# Side-chain changes in a minibinder against a fungal peptidylprolyl isomerase

We start with a helical minibinder of 91 residues, seated against a loop-rich face of a peptidylprolyl isomerase from Dothideomycetes. All structures and binding effects here are computed predictions, not experimental findings.

Target, possibly one domain of the protein: MGVEKQTINPGNGADKPKKGDDVTMEYTGYLFDSSAKDNKGKKFDSSVGRADFITKIGLGRVIKGWDEGILGNASQEGMSLGEKATLTISSDYGYGSRGFPGHIPPNSSLVFDVELKAINGKTA

Starting design: GVKEMLSEILSAQDEDELREVLEELKRQYTFEEAERGFNIVLKSIKEFYKIHSTDPDYTSNANGRRLIELIKDAIRVLKEWMRENGFKVID

Here is the predicted structure of the unmutated complex.
């Protein structure tokens, strides 16, 4: 099914990343669990308390749900600088049937709280 | 059990959180049960590290590389904490 973005806190609306930009992200990732509050099951990764996550976006260097969630797609707008959002990602846009043994079971959907902190070094 | 221990340990996101998890787990078991369990967990985590760190499907992905880093830190902290707490480490 892909990725669905729910904005928690709007960004500036004007500065949006483009394919190939460096984005700086803060995030916390959970296994999807429909019985848990906000579908947030077991936490499997977080940048909070660690260095922020910097990557080029739109180039397949992150899971597909991040590329399309952050840049947007035909169905939804991408993030803008300073935006906090929740990304709900189907397994095929995440780690698929392999998962990430030890952390992410096969065929797991994922829920990420994310914040777009910088685009090419520009902060909000 | 060992599966629960592994799950709790792998969910920790930094050294302080992991040390807190380990203290709680130590309280739930006898010394001998904990020592055995921690060593089984250590072996499992090292195997996960080997699998992930040698497979381009995980190492070419920045999300995956962050998880591999977390696994590596967990191995270091678990061994250090075990030694500090009098557990024998089967390395």
């Amino acid at each position: 099914m892909g990725v669905e973005k729910q904005t928690i806190n709007p960004g500036n609306g004007a500065d949006k990343p483009k394919k190939g930009d460096d984005v700086t992200m803060e995030y916390t990732g959970y296994l999807f669990d429909s019985s848990a509050k906000d579908n947030k099951g077991k936490k499997f990764d977080s940048s909070v308390g660690r260095a922020d996550f910097i990557t080029k976006i739109g180039l397949g260097r992150v899971i597909k749900g991040w590329d399309e969630g952050i840049l947007g797609n035909a169905s939804q707008e991408g993030m803008s600088l300073g935006e906090k959002a929740t990304l709900t990602i189907s397994s095929d846009y995440g780690y698929g049937s392999r998962g990430f043994p030890g952390h992410i079971p096969p065929n797991s959907s994922l829920v990420f709280d994310v914040e777009l902190k910088a685009i090419n070094g520009k902060t909000a | 059990g060992v599966k629960e221990m592994l799950s709790e340990i792998l969910s920790a996101q930094d050294e302080d959180e992991l040390r807190e998890v380990l203290e709680e787990l130590k309280r739930q078991y006898t010394f001998e049960e904990a020592e055995r369990g921690f060593n089984i967990v250590l072996k499992s985590i090292k195997e996960f590290y080997k699998i992930h760190s040698t497979d381009p499907d995980y190492t070419s992905n920045a999300n995956g590389r962050r998880l591999i880093e977390l696994i590596k830190d967990a191995i270091r902290v678990l061994k250090e904490w075990m030694r500090e707490n009098g557990f024998k480490v089967i390395d």

The binder's fifth helix lies at the centre, setting Leu67 among target Phe44, Asp45, Phe100 and His103. Its third and fourth helices meet the target loop running from Arg98 to His103, while its first helix and the following loop reach target Lys42 through Ser46. Every mutation we consider is in the binder.

Design 1. With N61Y, binding is predicted to be far looser than at the start. Asn61 sits in a binder loop against target Val62, and the tyrosine variant cannot be placed reliably. The ring may be too large for this spot, so we keep asparagine.

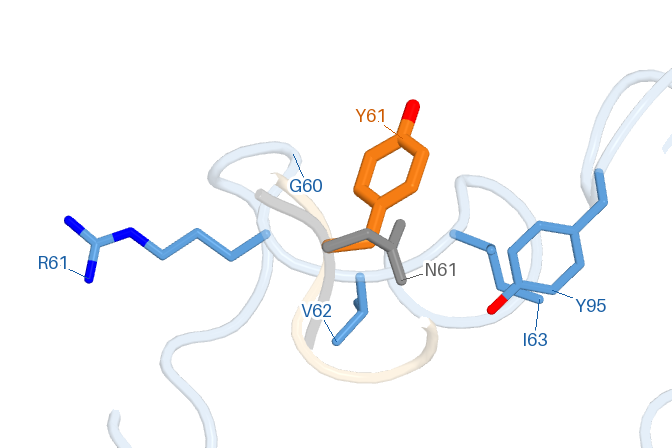
N61Y beside target Arg61, Val62, Ile63 and Tyr95, with the old side chain gray, the new one orange and target residues blue. Here and below, any dashes link polar atoms that lie close in one sampled model; the text follows the consensus of the predictions, so the two can differ.

Design 2. L10A leaves us a much weaker predicted binder. Leu10, in the first helix, rests on target Gly102 and His103, and its backbone hydrogen bonds to that histidine. With alanine, no dependable arrangement emerges. A methyl group probably cannot cover the surface that leucine does, and leucine stays.

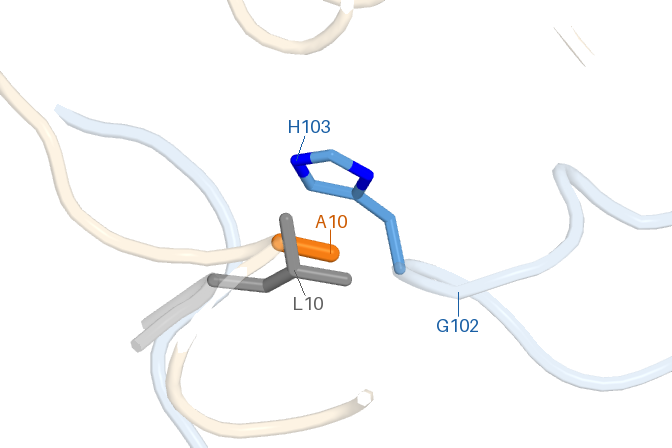
L10A beside target Gly102 and His103.

Design 3. Given H52F, the binder is expected to bind far less readily. His52, in the third helix, lies against target Phe100 and Pro101 and hydrogen bonds to the proline's backbone. Phenylalanine is larger and cannot make that bond. Either difference could matter, but the variant's placement is too uncertain to tell, and we set it aside.

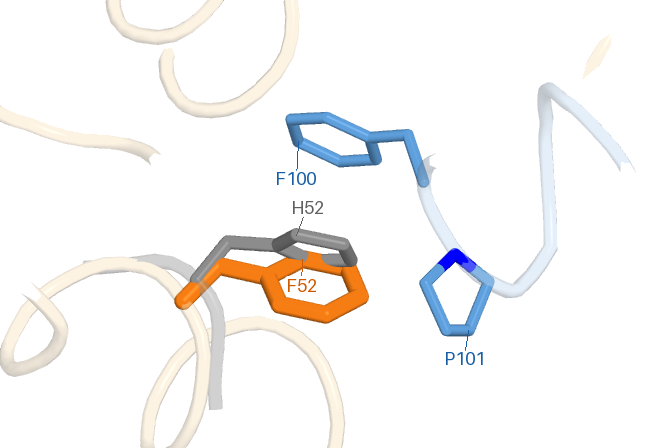
H52F beside target Phe100 and Pro101.

Design 4. The E69Q variant is predicted to be about as able to bind as the start. Glu69, in the fifth helix, forms a salt bridge with target Arg50, whereas neutral glutamine finds no lasting partner. The bridge apparently adds little, and we do not take up the mutation.

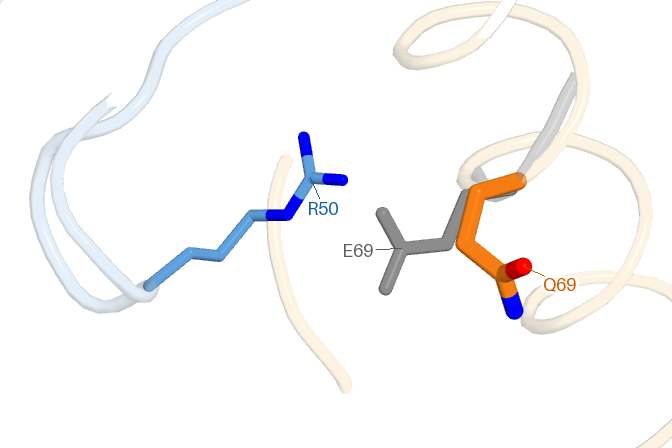
E69Q beside target Arg50.

Design 5. L67Y strongly disfavors complex formation in the prediction. Leucine fits among target Phe44, Asp45, Phe100 and His103, but the tyrosine variant has no convincing seat. We can infer that this largely aromatic hollow does not suit a long, rigid ring with a polar tip. The start remains the best design so far.

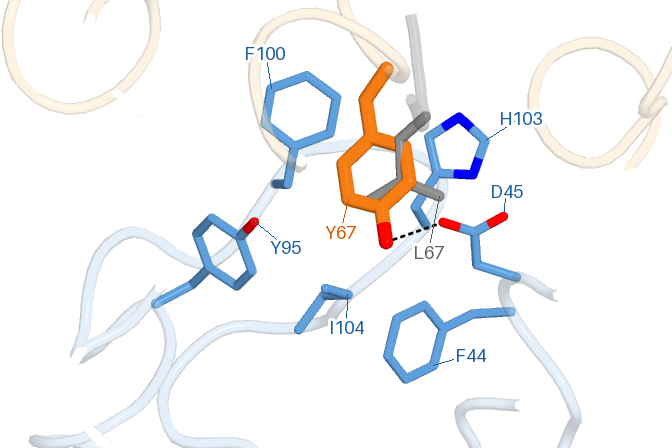
L67Y among target Phe44, Asp45, Phe100 and His103.

Design 6. For Q13W, computed binding is looser than in the best design so far. Gln13, in the loop after the first helix, lies along target Lys43, Asp45 and Ser46 and hydrogen bonds to the Ser46 backbone. Tryptophan keeps those neighbours but loses the bond, and binder Phe48 leaves target Pro101. New packing by binder Ser11 and Leu70 seems not to compensate, so glutamine stays.

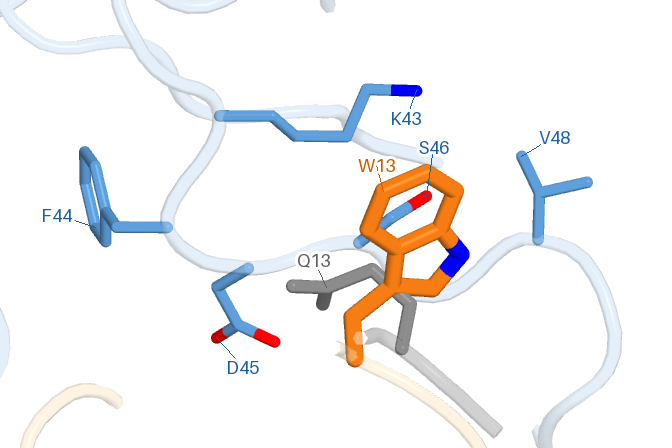
Q13W beside target Lys43, Asp45 and Ser46.

Design 7. I71Q leaves us a much stronger predicted binder. Ile71, in the fifth helix, simply leans on target His103; glutamine keeps that contact and adds a hydrogen bond to it. Elsewhere, binder Tyr58 gains a hydrogen bond to target Arg98, while binder Leu10 and His52 lose theirs to target His103 and Pro101. Giving the histidine's polar ring an amide partner plausibly drives the gain. We carry I71Q forward.

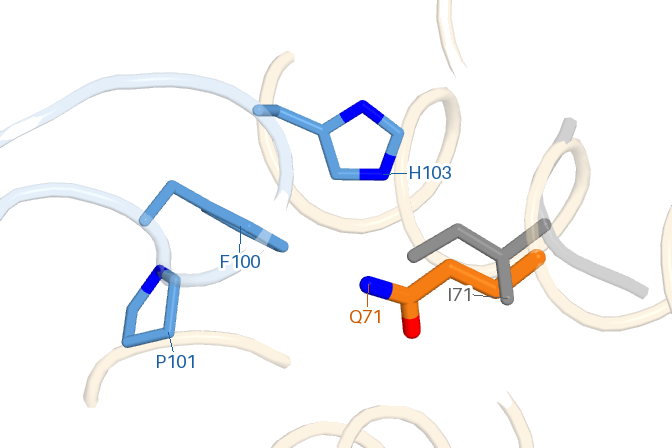
I71Q beside target Phe100, Pro101 and His103.

Design 8. With L67P added, the binder is expected to bind far less readily than with I71Q alone. No trustworthy complex is found. Proline lacks leucine's reach toward target Phe44 and Phe100, and without a backbone amide hydrogen it may also distort the fifth helix. We keep leucine.

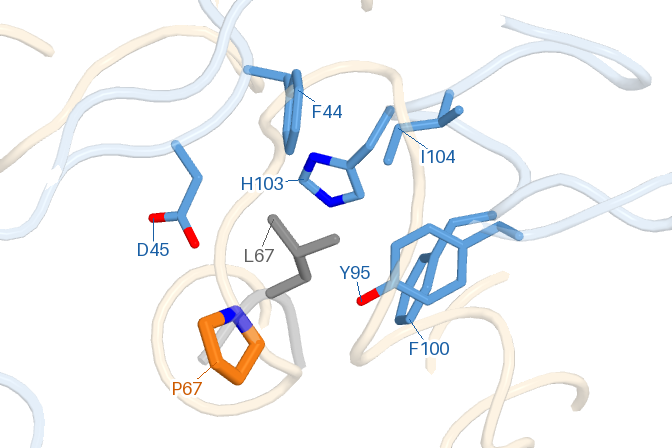
L67P laid onto the earlier design's pose, near target Phe44, Asp45, Phe100 and His103.

Design 9. The Y58M variant is modelled as much less able to bind. Tyr58, in the fourth helix, lies against target Arg98 and Phe100, hydrogen bonding to Arg98 and the Gly99 backbone. Methionine preserves the packing without those bonds, and binder Asn61 loses a hydrogen bond to target Tyr95. These losses seem to outweigh new contacts from binder Arg66 and Ile68, so tyrosine stays.

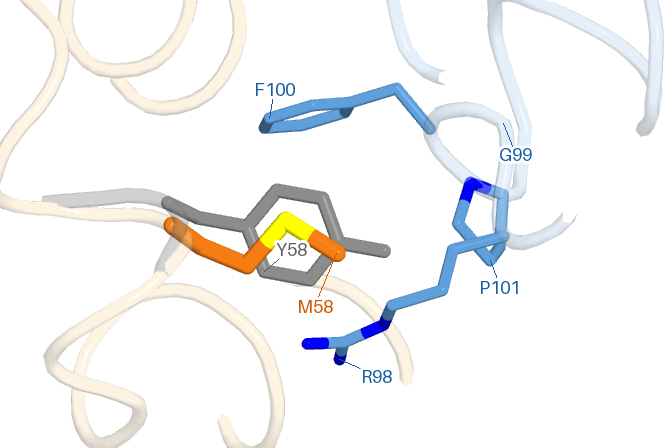
Y58M beside target Arg98, Gly99 and Phe100.

Design 10. H52W is predicted to strongly disfavor complex formation. Tryptophan touches target Phe100 and Pro101, as histidine does. Farther away, target Lys42 trades its salt bridge with binder Glu8 for a hydrogen bond with binder Ser11. These contacts hardly explain so large a drop, although together with H52F the result suggests that big rings fit poorly here. We set it aside.

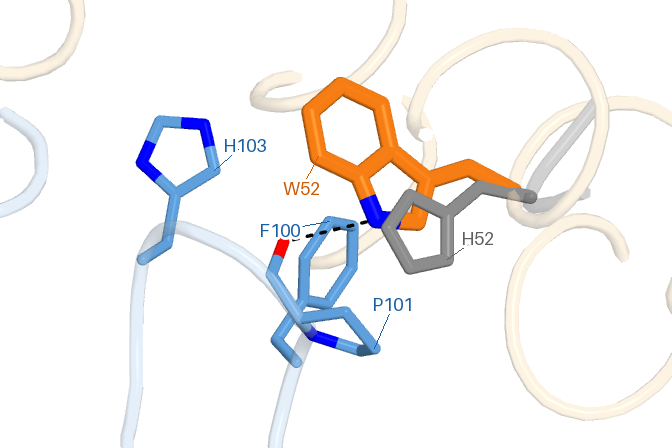
H52W beside target Phe100, Pro101 and His103.

Design 11. With H52A, predicted binding is tighter than in the best design so far. Alanine still touches target Phe100 but gives up Pro101, which now packs against binder Ile51 and takes a backbone hydrogen bond from binder Gln71. Binder Tyr58 loses its bond to target Arg98. The smaller side chain may let the target loop settle against its other partners. We carry H52A forward with I71Q.

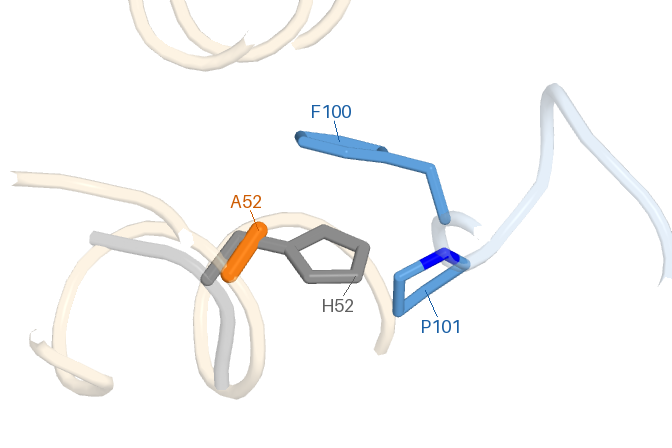
H52A beside target Phe100 and Pro101.

Design 12. L67P, now made on H52A/I71Q, leaves a much weaker predicted binder. Again the variant cannot be positioned with confidence. The change at binder position 52 evidently does not relieve the need for leucine against target Phe44 and Phe100, or for a regular helix, and we drop the proline.

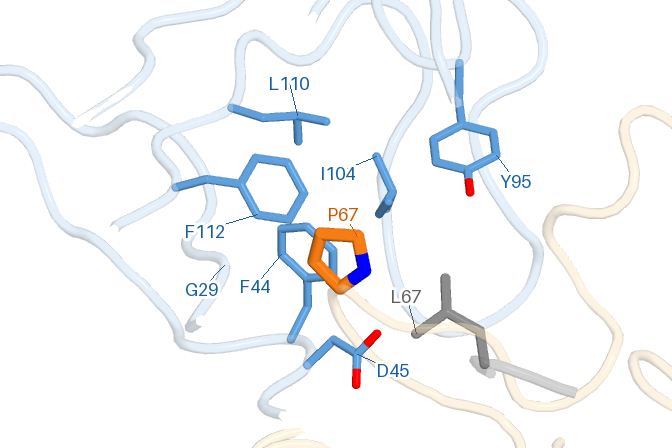
L67P laid onto the earlier design's pose, near target Phe44, Asp45, Tyr95 and Ile104.

Design 13. Given E17R, the binder is expected to bind much as before. Glu17, in the second helix, only grazes target Lys43, and arginine makes no persistent contact. The position is probably too peripheral for a charge reversal to matter, so we leave it as glutamate.

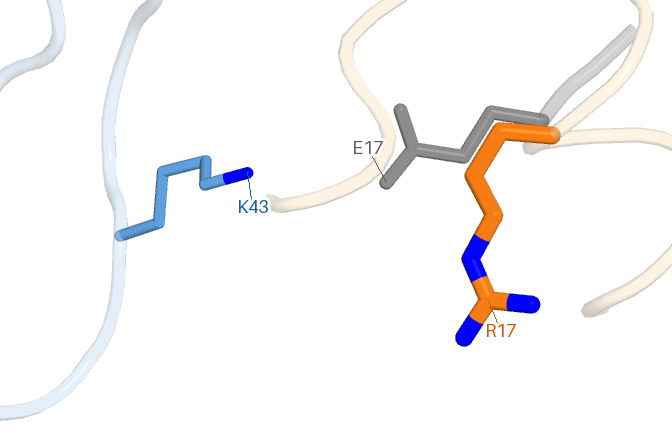
E17R beside target Lys43.

Design 14. The L67S variant is computed to be far less able to bind. Serine hydrogen bonds to target Asp45 and still touches Phe100, but leucine's packing against target Phe44 and His103 is gone. Binder Asn61 and Gln71 also lose their hydrogen bonds to target Tyr95 and His103. A polar contact appears to be a poor exchange for filling the hollow, and leucine stays.

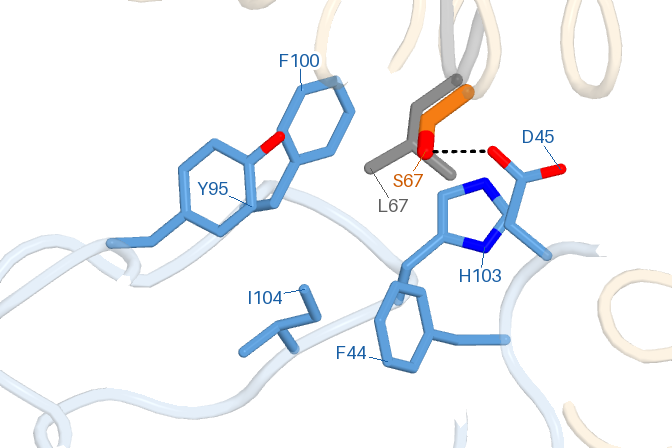
L67S among target Phe44, Asp45, Phe100 and His103.

Design 15. N61E is predicted to disfavor complex formation. Glutamate keeps asparagine's contact with target Val62 and its hydrogen bond to Tyr95, and adds packing against target Ile63 and Tyr95. Binder Asn63, meanwhile, stops packing against that isoleucine. The contacts alone do not account for the decline; extra length or a partly buried charge may be the cost. We keep asparagine.

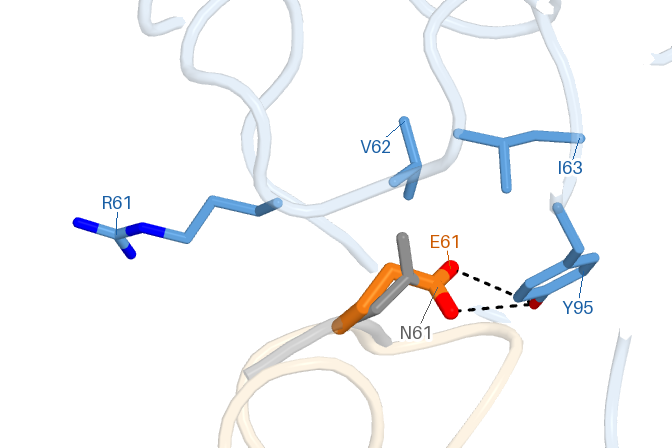
N61E beside target Val62, Ile63 and Tyr95.

Design 16. For A62M, modelled binding is on par with the best design so far. Ala62, at the start of the fifth helix, touches target Phe53 and makes a backbone-to-backbone hydrogen bond with target Arg61. Methionine preserves this and also lies against Arg61. The extra contact seems to offer little, and alanine stays.

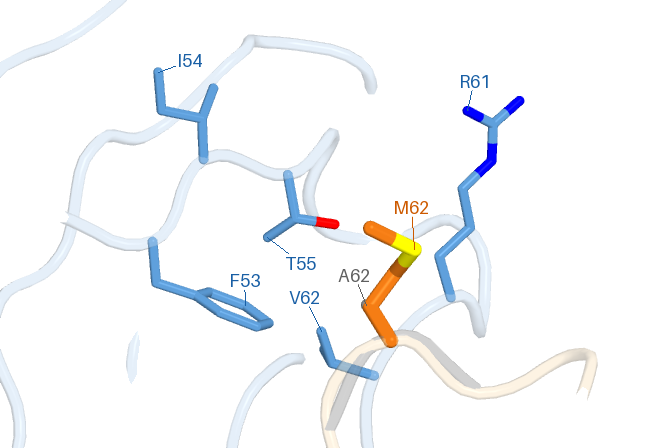
A62M beside target Phe53 and Arg61.

The best design overall is H52A/I71Q. It is predicted to bind far better than the start, and its interface is modelled with confidence.

Final design: GVKEMLSEILSAQDEDELREVLEELKRQYTFEEAERGFNIVLKSIKEFYKIASTDPDYTSNANGRRLIELQKDAIRVLKEWMRENGFKVID

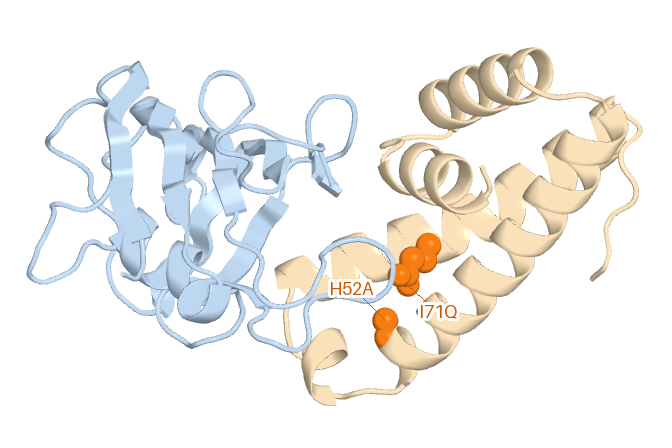
The whole final complex, with the target pale blue, the binder pale orange and the H52A/I71Q side chains as orange spheres.

So what does this target want from a binder? At the centre, the predictions favor a medium-sized, nonpolar side chain, binder Leu67, among target Phe44, Phe100 and His103. Around the target loop from Arg98 to His103, they favor binder Leu10 for packing, Tyr58 for packing with hydrogen bonding, a small residue at 52 and the amide of Gln71. They also prefer neutral amides at binder Gln13 and Asn61, facing the target's Ser46 backbone and Tyr95.

Binder positions 17, 62 and 69 tolerate the mutations tried, with no predicted gain. What the predictions steer us away from is large aromatic rings at binder positions 13, 52, 61 and 67, glutamate at 61, methionine at 58, shrinking Leu10 or Leu67, and proline at 67 in the central helix.